The target is an XRE family transcriptional regulator from Enterobacteriaceae.

Target sequence: MQLNDFLKAGGPKIRKALEQHLGISKSYLSQLATGRAAISPSRCIVIETFTDGKVSRSDMRPSDWAEIWPDYKPKNNTTVQEETD

Starting minibinder sequence: SEFEEWKEYLKEAIEEAAKETGDPEALEKFVESLYEDFVEQYKDEFSDEQFQEIYELLRRVFEREVNQ

Folding the sequences together gives this model.
Amino acid sequence: MQLNDFLKAGGPKIRKALEQHLGISKSYLSQLATGRAAISPSRCIVIETFTDGKVSRSDMRPSDWAEIWPDYKPKNNTTVQEETD
Amino acid sequence: SEFEEWKEYLKEAIEEAAKETGDPEALEKFVESLYEDFVEQYKDEFSDEQFQEIYELLRRVFEREVNQ
């Protein structure tokens, strides 16, 4: 799911918890959640873990996740089942 | 209540932004965006009266911050 949708569902307590966990302002978290600022690769991993996988790194970086994490397999993964193709 | 927690959260967001910028025009744009985003996200969760209460709170906090 998208980060902004996760935070909408989580309410003000979850927003505050993520702000404290990342060490960032409310304004900056809003910029990250709405796509006005890029989410760094390291923050993608922290947020993915914080959200128990609900917000994935592929959700946060849809254009380049495969280049950053070549071994990562997203939830809607259509990767071939056999290495012997 | 979650509504009261949201009011406190939104108030804190304006107070925090006011410390980060000394520009009243930038702060006003932030406050307007903050309200619009909140209404869009929660339009099915709160009443029109609750949104009006939030709007009035955010305007009051904004005016306090720009007037010292």

Nothing here comes from a binding experiment: every structure and outcome is a prediction.

## Variant 1: Y9E + E20Q

In the binder's first helix, Y9 lies against target P12, R15, K16, E19 and K26 and hydrogen bonds to E19, while binder E20 just grazes target S25 and S27. The double swap is predicted to bind far more loosely than the starting design, which remains the running best.

No reliable bound arrangement emerges. Losing the tyrosine's broad contact is the likeliest cause, though this variant can't separate the swaps.

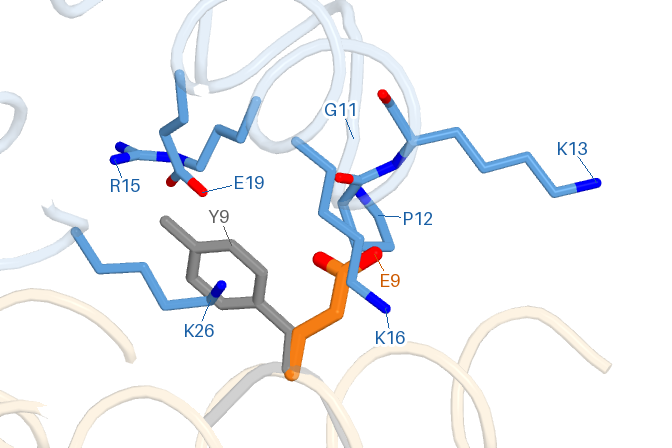
Y9E overlaid on the earlier design's pose near target P12, R15, K16, E19 and K26, with the old side chain gray, the new one orange and target residues blue. These views use one predicted model apiece and draw its polar contacts as dashes; the text counts only contacts that most of the models share.

## Variant 2: Q41D

Binder Q41, in the second helix, hydrogen bonds to target N4 and rests against target K8, which it also hydrogen bonds through its backbone. The Q41D variant's predicted grip is tighter than before, and it becomes the running best.

Aspartate gives up those hydrogen bonds but stays against K8 and forms a salt bridge with it. Pairing opposite charges plausibly outweighs the loss. Elsewhere, binder E16 gains a salt bridge to target K26 and loses its packing against target S25.

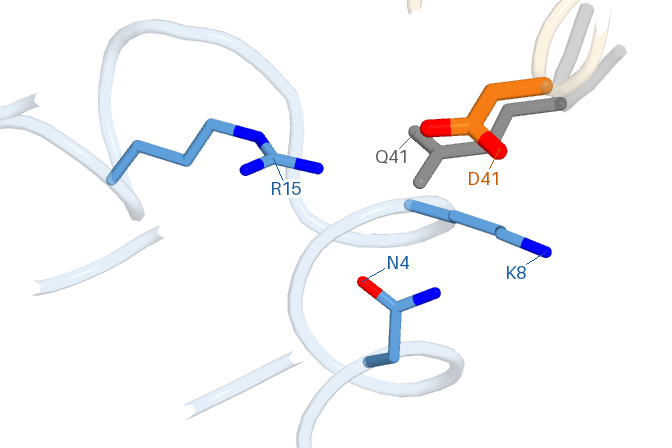
Q41D with target N4, K8 and R15.

## Variant 3: E20K + F30M

Binder E20 only brushes target S25, and binder F30, in the second helix, leans on target S27. With E20K + F30M, the prediction is a poorer binder than the running best.

The new lysine hydrogen bonds to S25, but the methionine finds no lasting contact. A flexible chain may replace the rigid ring poorly, or the added positive charge may be unwelcome near this lysine-rich surface.

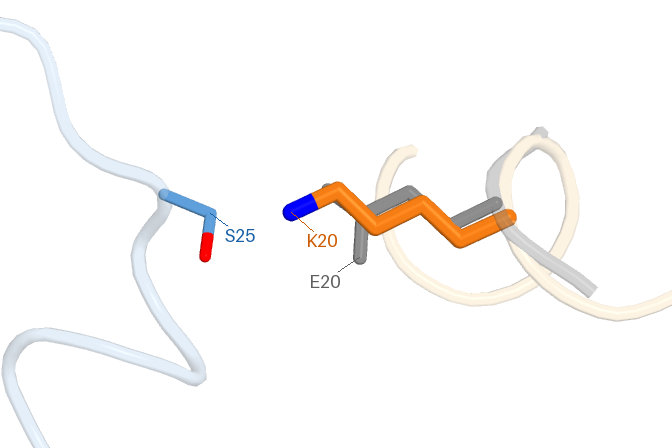
E20K beside target S25.

## Variant 4: E16D

Binder E16 packs against target K26, forms a salt bridge with it and hydrogen bonds to its backbone. Computed binding for E16D is much looser than for the running best.

Aspartate hardly reaches K26. Since it has the same charge and is one methylene shorter, reach seems to be what matters: the carboxylate has to arrive at the right spot.

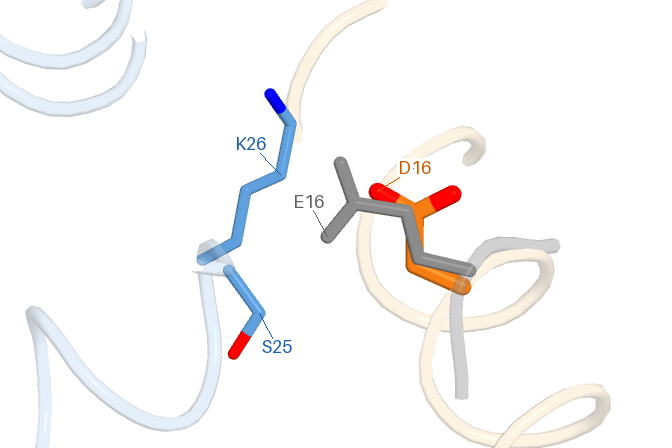
E16D with target S25 and K26.

## Variant 5: E16Y

The same binder glutamate, with its hold on the side chain and backbone of target K26, now becomes tyrosine. This variant's modelled grip is far looser than the running best's.

It has no dependable placement on the target. Tyrosine has length but is bulky and uncharged, so together with E16D this suggests that the site needs both the acidic group and glutamate's reach.

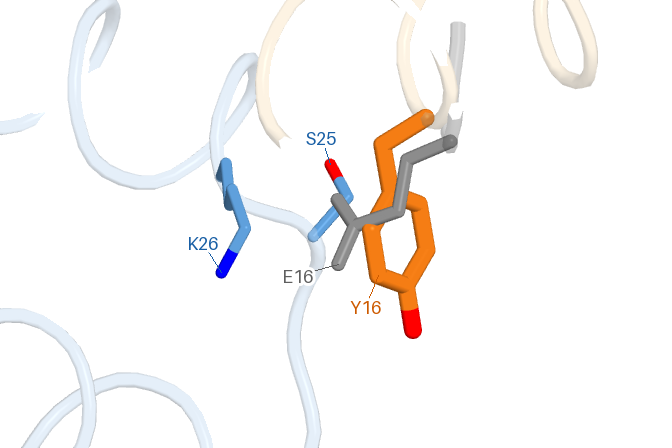
E16Y with target S25 and K26.

## Variant 6: E12K + Y42L

Binder E12 forms salt bridges with target K16 and K26 and lies against the latter. Binder Y42 rests on target K8 and hydrogen bonds to its backbone. Together, these swaps give what is expected to be a much poorer binder than the running best.

The complex is too uncertain to read contacts from. Lysine probably brings charge repulsion, and leucine lacks tyrosine's ring and hydroxyl, but either swap could account for most of the damage.

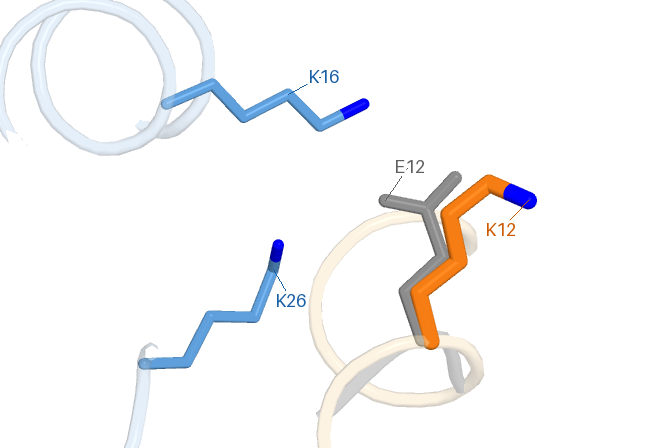
E12K overlaid on the earlier design's pose, with target K16 and K26.

## Variant 7: F30Y + E45K

Binder F30 sits against target S27, while binder E45, further along the second helix, has no regular partner on the target. The pair is predicted to bind more tightly than the running best, so both swaps are carried forward alongside Q41D.

Y30 keeps the contact with S27, and K45 still has no steady partner. The contacts don't explain the gain, and neither swap can take the credit alone.

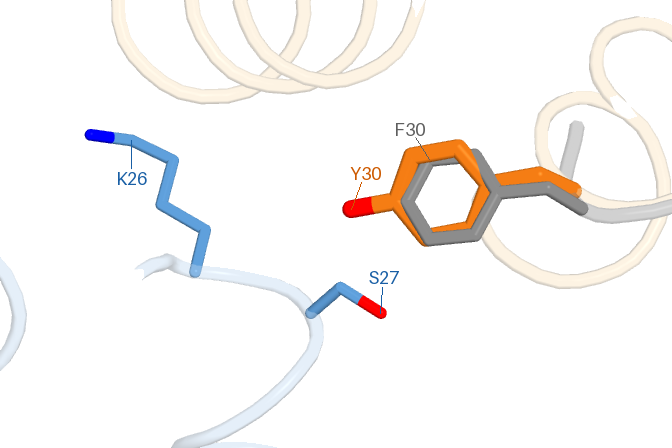
F30Y with target K26 and S27.

## Variant 8: A13M

Binder A13 tucks its methyl group against target K26. With methionine there, the predicted grip is looser than before, and the swap is dropped.

M13 still touches K26, and binder E16 gains a hydrogen bond to the backbone of target S27, but binder Y30 loses its contact with that serine. The larger side chain seems to nudge the neighboring interface out of position.

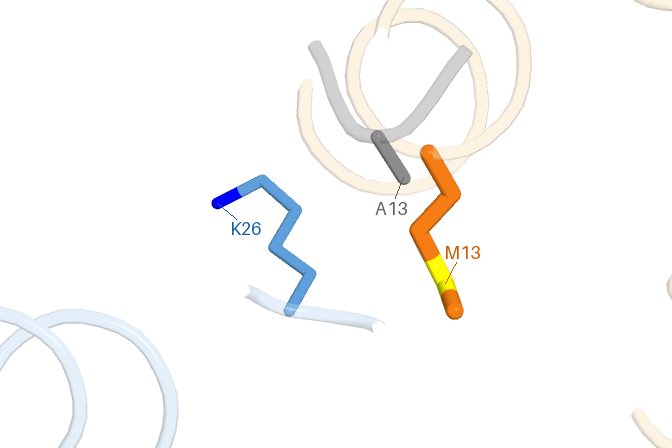
A13M beside target K26.

## Variant 9: W6I + A13W

Binder W6 covers target G11, P12 and R15, and binder A13 sits against target K26. W6I + A13W makes for a far poorer predicted binder than the running best.

No convincing complex forms. Isoleucine probably can't cover the surface that the flat indole does, and tryptophan at position 13 may crowd K26. Both could contribute.

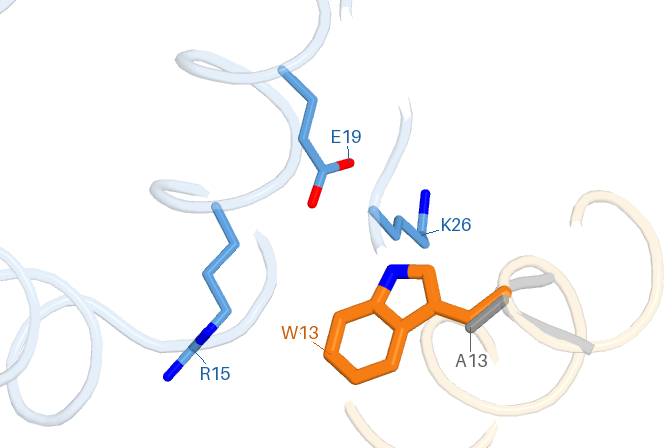
A13W overlaid on the earlier design's pose, with target R15, E19 and K26.

## Variant 10: E32D + D41F

Binder E32 makes no sustained contact, whereas binder D41 has its packing and salt bridge with target K8. Modelled binding comes out far looser than for the running best.

D32 stays out of the interface. F41 lies against target N4 and K8 and makes a backbone hydrogen bond to K8, but the salt bridge is gone. That loss is the natural suspect, although aspartate's weaker helix preference at position 32 could also matter.

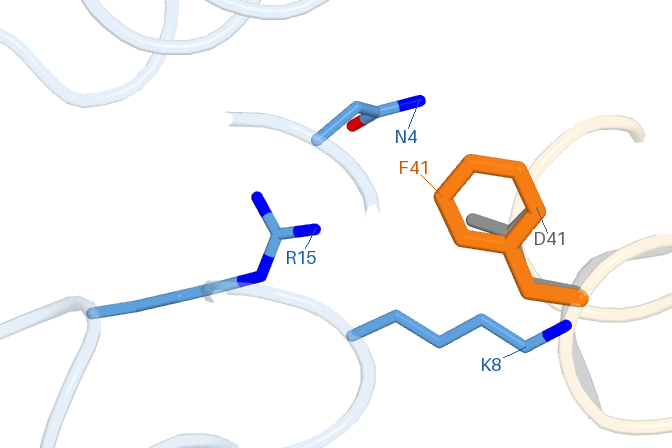
D41F with target N4, K8 and R15.

## Variant 11: F3A

Binder F3, near the start of the first helix, doesn't consistently touch the target. The F3A variant's predicted grip is about the same as before, and the running best is unchanged.

Alanine makes no lasting contact either, so the ring appears to contribute little to the interface.

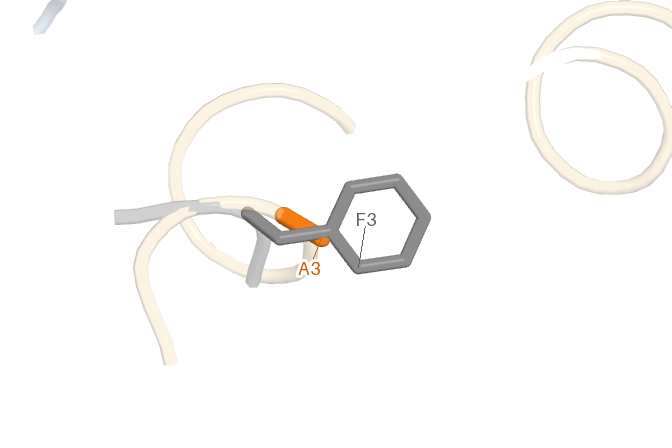
F3A, with no target residue close enough to draw.

## Variant 12: A13K

Binder A13, the small residue against target K26, now becomes lysine. The expected result is a much poorer binder than the running best.

The variant finds no well-defined position on the target. As with methionine, size is probably a problem, and placing a positive charge beside K26 may explain the steeper drop.

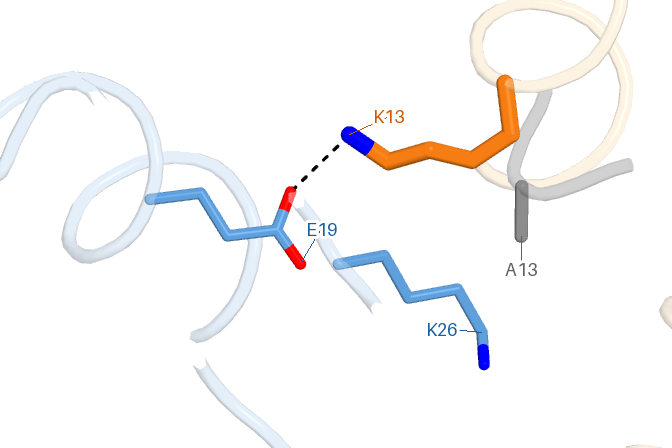
A13K with target E19 and K26.

## Variant 13: E2H + W6I

Binder E2 skims target G11 and P12, while binder W6 lies against both and against target R15. This combination is predicted to bind far more loosely than the running best.

There is no trustworthy complex to inspect. Both variants containing W6I fare badly, which points toward the lost tryptophan, but neither tests that swap alone.

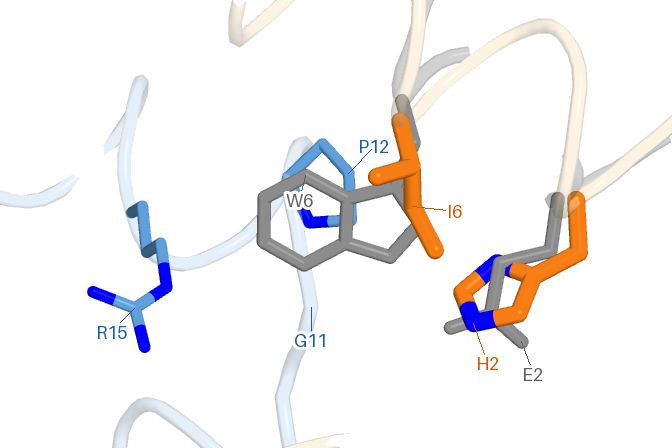
W6I and E2H with target G11, P12 and R15.

## Variant 14: E2W

Here only binder E2 changes, with its glancing contact to target G11 and P12. The E2W variant's computed grip is hardly tighter or looser than before, so the swap isn't kept.

Tryptophan does settle against G11 and P12. Extra contact isn't automatically useful, and here it may simply offset the loss of a negative charge near a basic surface.

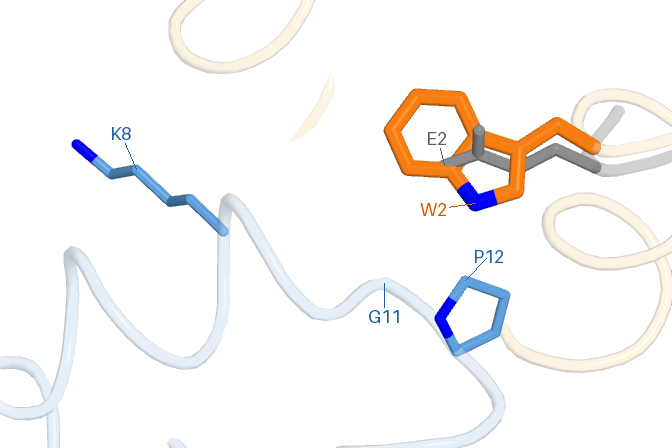
E2W with target K8, G11 and P12.

## Variant 15: Y42H

Binder Y42 lies along target K8 and hydrogen bonds to its backbone. Y42H gives a poorer predicted binder than the running best.

Histidine holds neither contact. Its smaller ring presumably can't span the distance that tyrosine covers with its ring and hydroxyl.

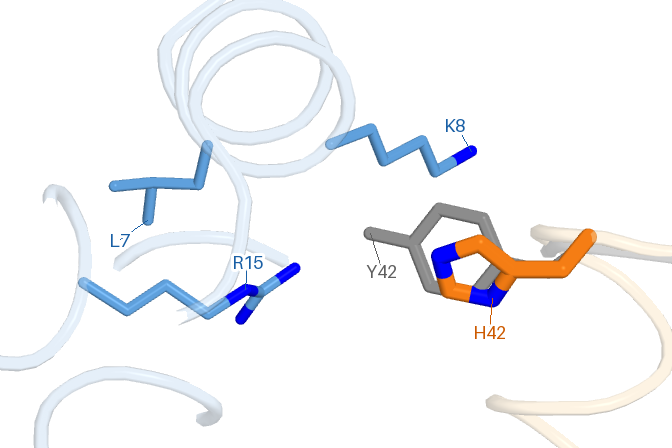
Y42H with target L7, K8 and R15.

## Variant 16: D48E

Binder D48 sits in the third helix, without a stable target contact. Predicted binding for D48E is on par with the running best, which stays as it is.

Glutamate doesn't engage the target either. Binder Y9 loses its packing against target K16, apparently at little cost.

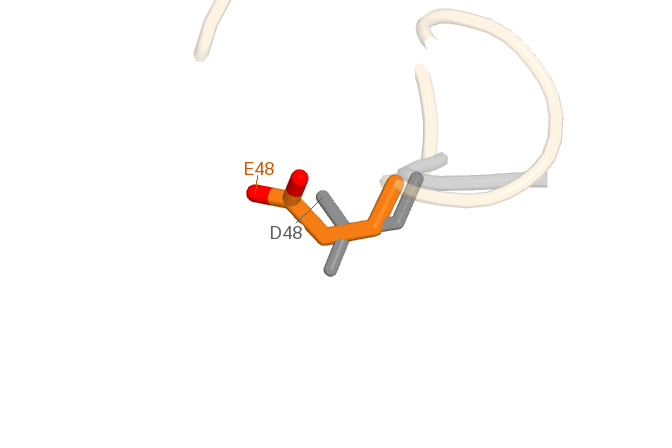
D48E, with no target residue near enough to show.

## Variant 17: E12D

Binder E12 forms salt bridges to target K16 and K26. The E12D variant's modelled grip is about the same as before, and the running best keeps its glutamate.

Aspartate loses both bridges and only grazes K26, so those specific pairings look dispensable. A negative charge nearby may be enough here, in contrast to binder position 16, where the same shortening is costly.

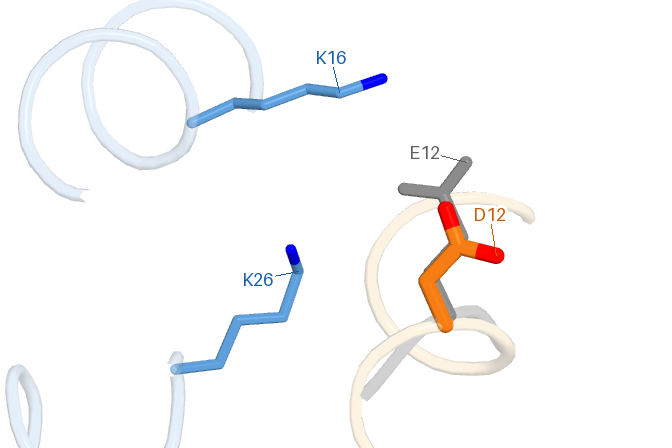
E12D with target K16 and K26.

## Variant 18: Y9H

Binder Y9 spans target P12, R15, K16, E19 and K26, with a hydrogen bond to E19. With histidine in its place, the design is expected to be a far poorer binder than the running best.

H9 retains only R15 and K26, and the hydrogen bond disappears. Binder E2 now packs against target P12 without making up the difference. This single swap suggests that tyrosine's larger ring, its hydroxyl or both are central to the interface.

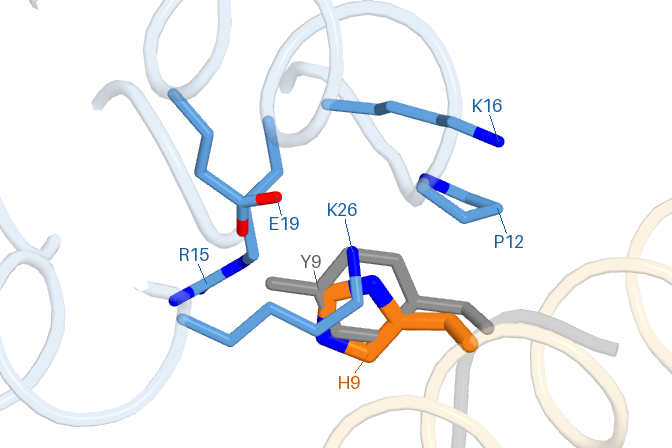
Y9H with target P12, R15, K16, E19 and K26.

## Variant 19: D41G

Binder D41 rests against target K8 and pairs with its charge. D41G is predicted to bind more loosely than the running best.

Glycine has no side chain and keeps no steady contact. That fits a useful role for the salt bridge, though glycine may also make the helix less stable.

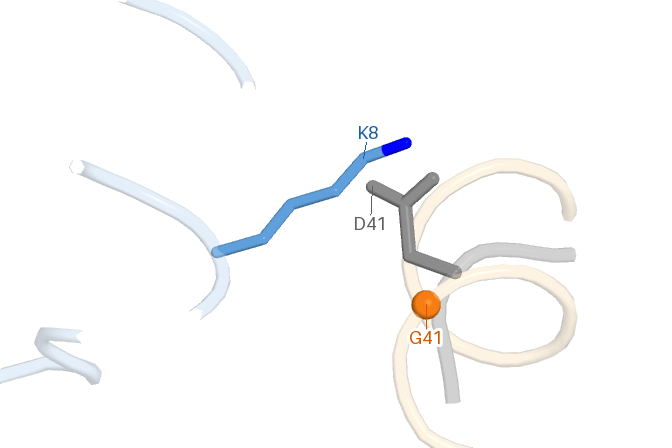
D41G beside target K8.

## The overall best

The best design carries F30Y + Q41D + E45K. It is predicted to bind far better than the starting design, with a well-defined modelled interface.

Final sequence: SEFEEWKEYLKEAIEEAAKETGDPEALEKYVESLYEDFVEDYKDKFSDEQFQEIYELLRRVFEREVNQ

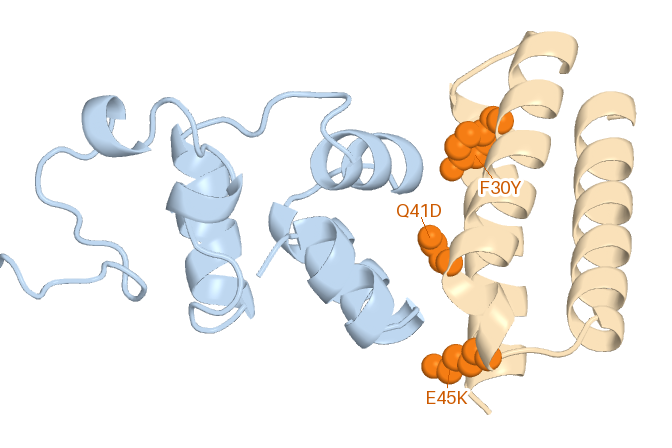
The whole final complex, with the target pale blue, the binder pale orange and the side chains that differ from the start as orange spheres.

## What this target wants

The predictions favor aromatic packing and well-placed acids against a surface rich in positive charge. On the binder's first helix, that means tyrosine at 9 to span the patch around target R15 and E19, and probably tryptophan at 6 over target G11 and P12. Target K26 is best met by a small alanine at binder position 13 and a glutamate at 16, long enough to reach its backbone. Either acid serves at binder position 12. Binder E5 forms a salt bridge with target K13, but its importance is untested.

On the second helix, the predictions favor aspartate at 41 and tyrosine at 42, both engaging target K8. Binder Y30 supplies a ring against target S27, though its benefit is seen only together with E45K.

They argue against bulk or positive charge at binder position 13, smaller side chains at 9, 16 and 42, and giving up the acid at 16 or 41. Lysine at 12 and isoleucine at 6 look risky too, on the evidence of paired swaps. The single swaps at binder positions 2, 3 and 48 make little predicted difference.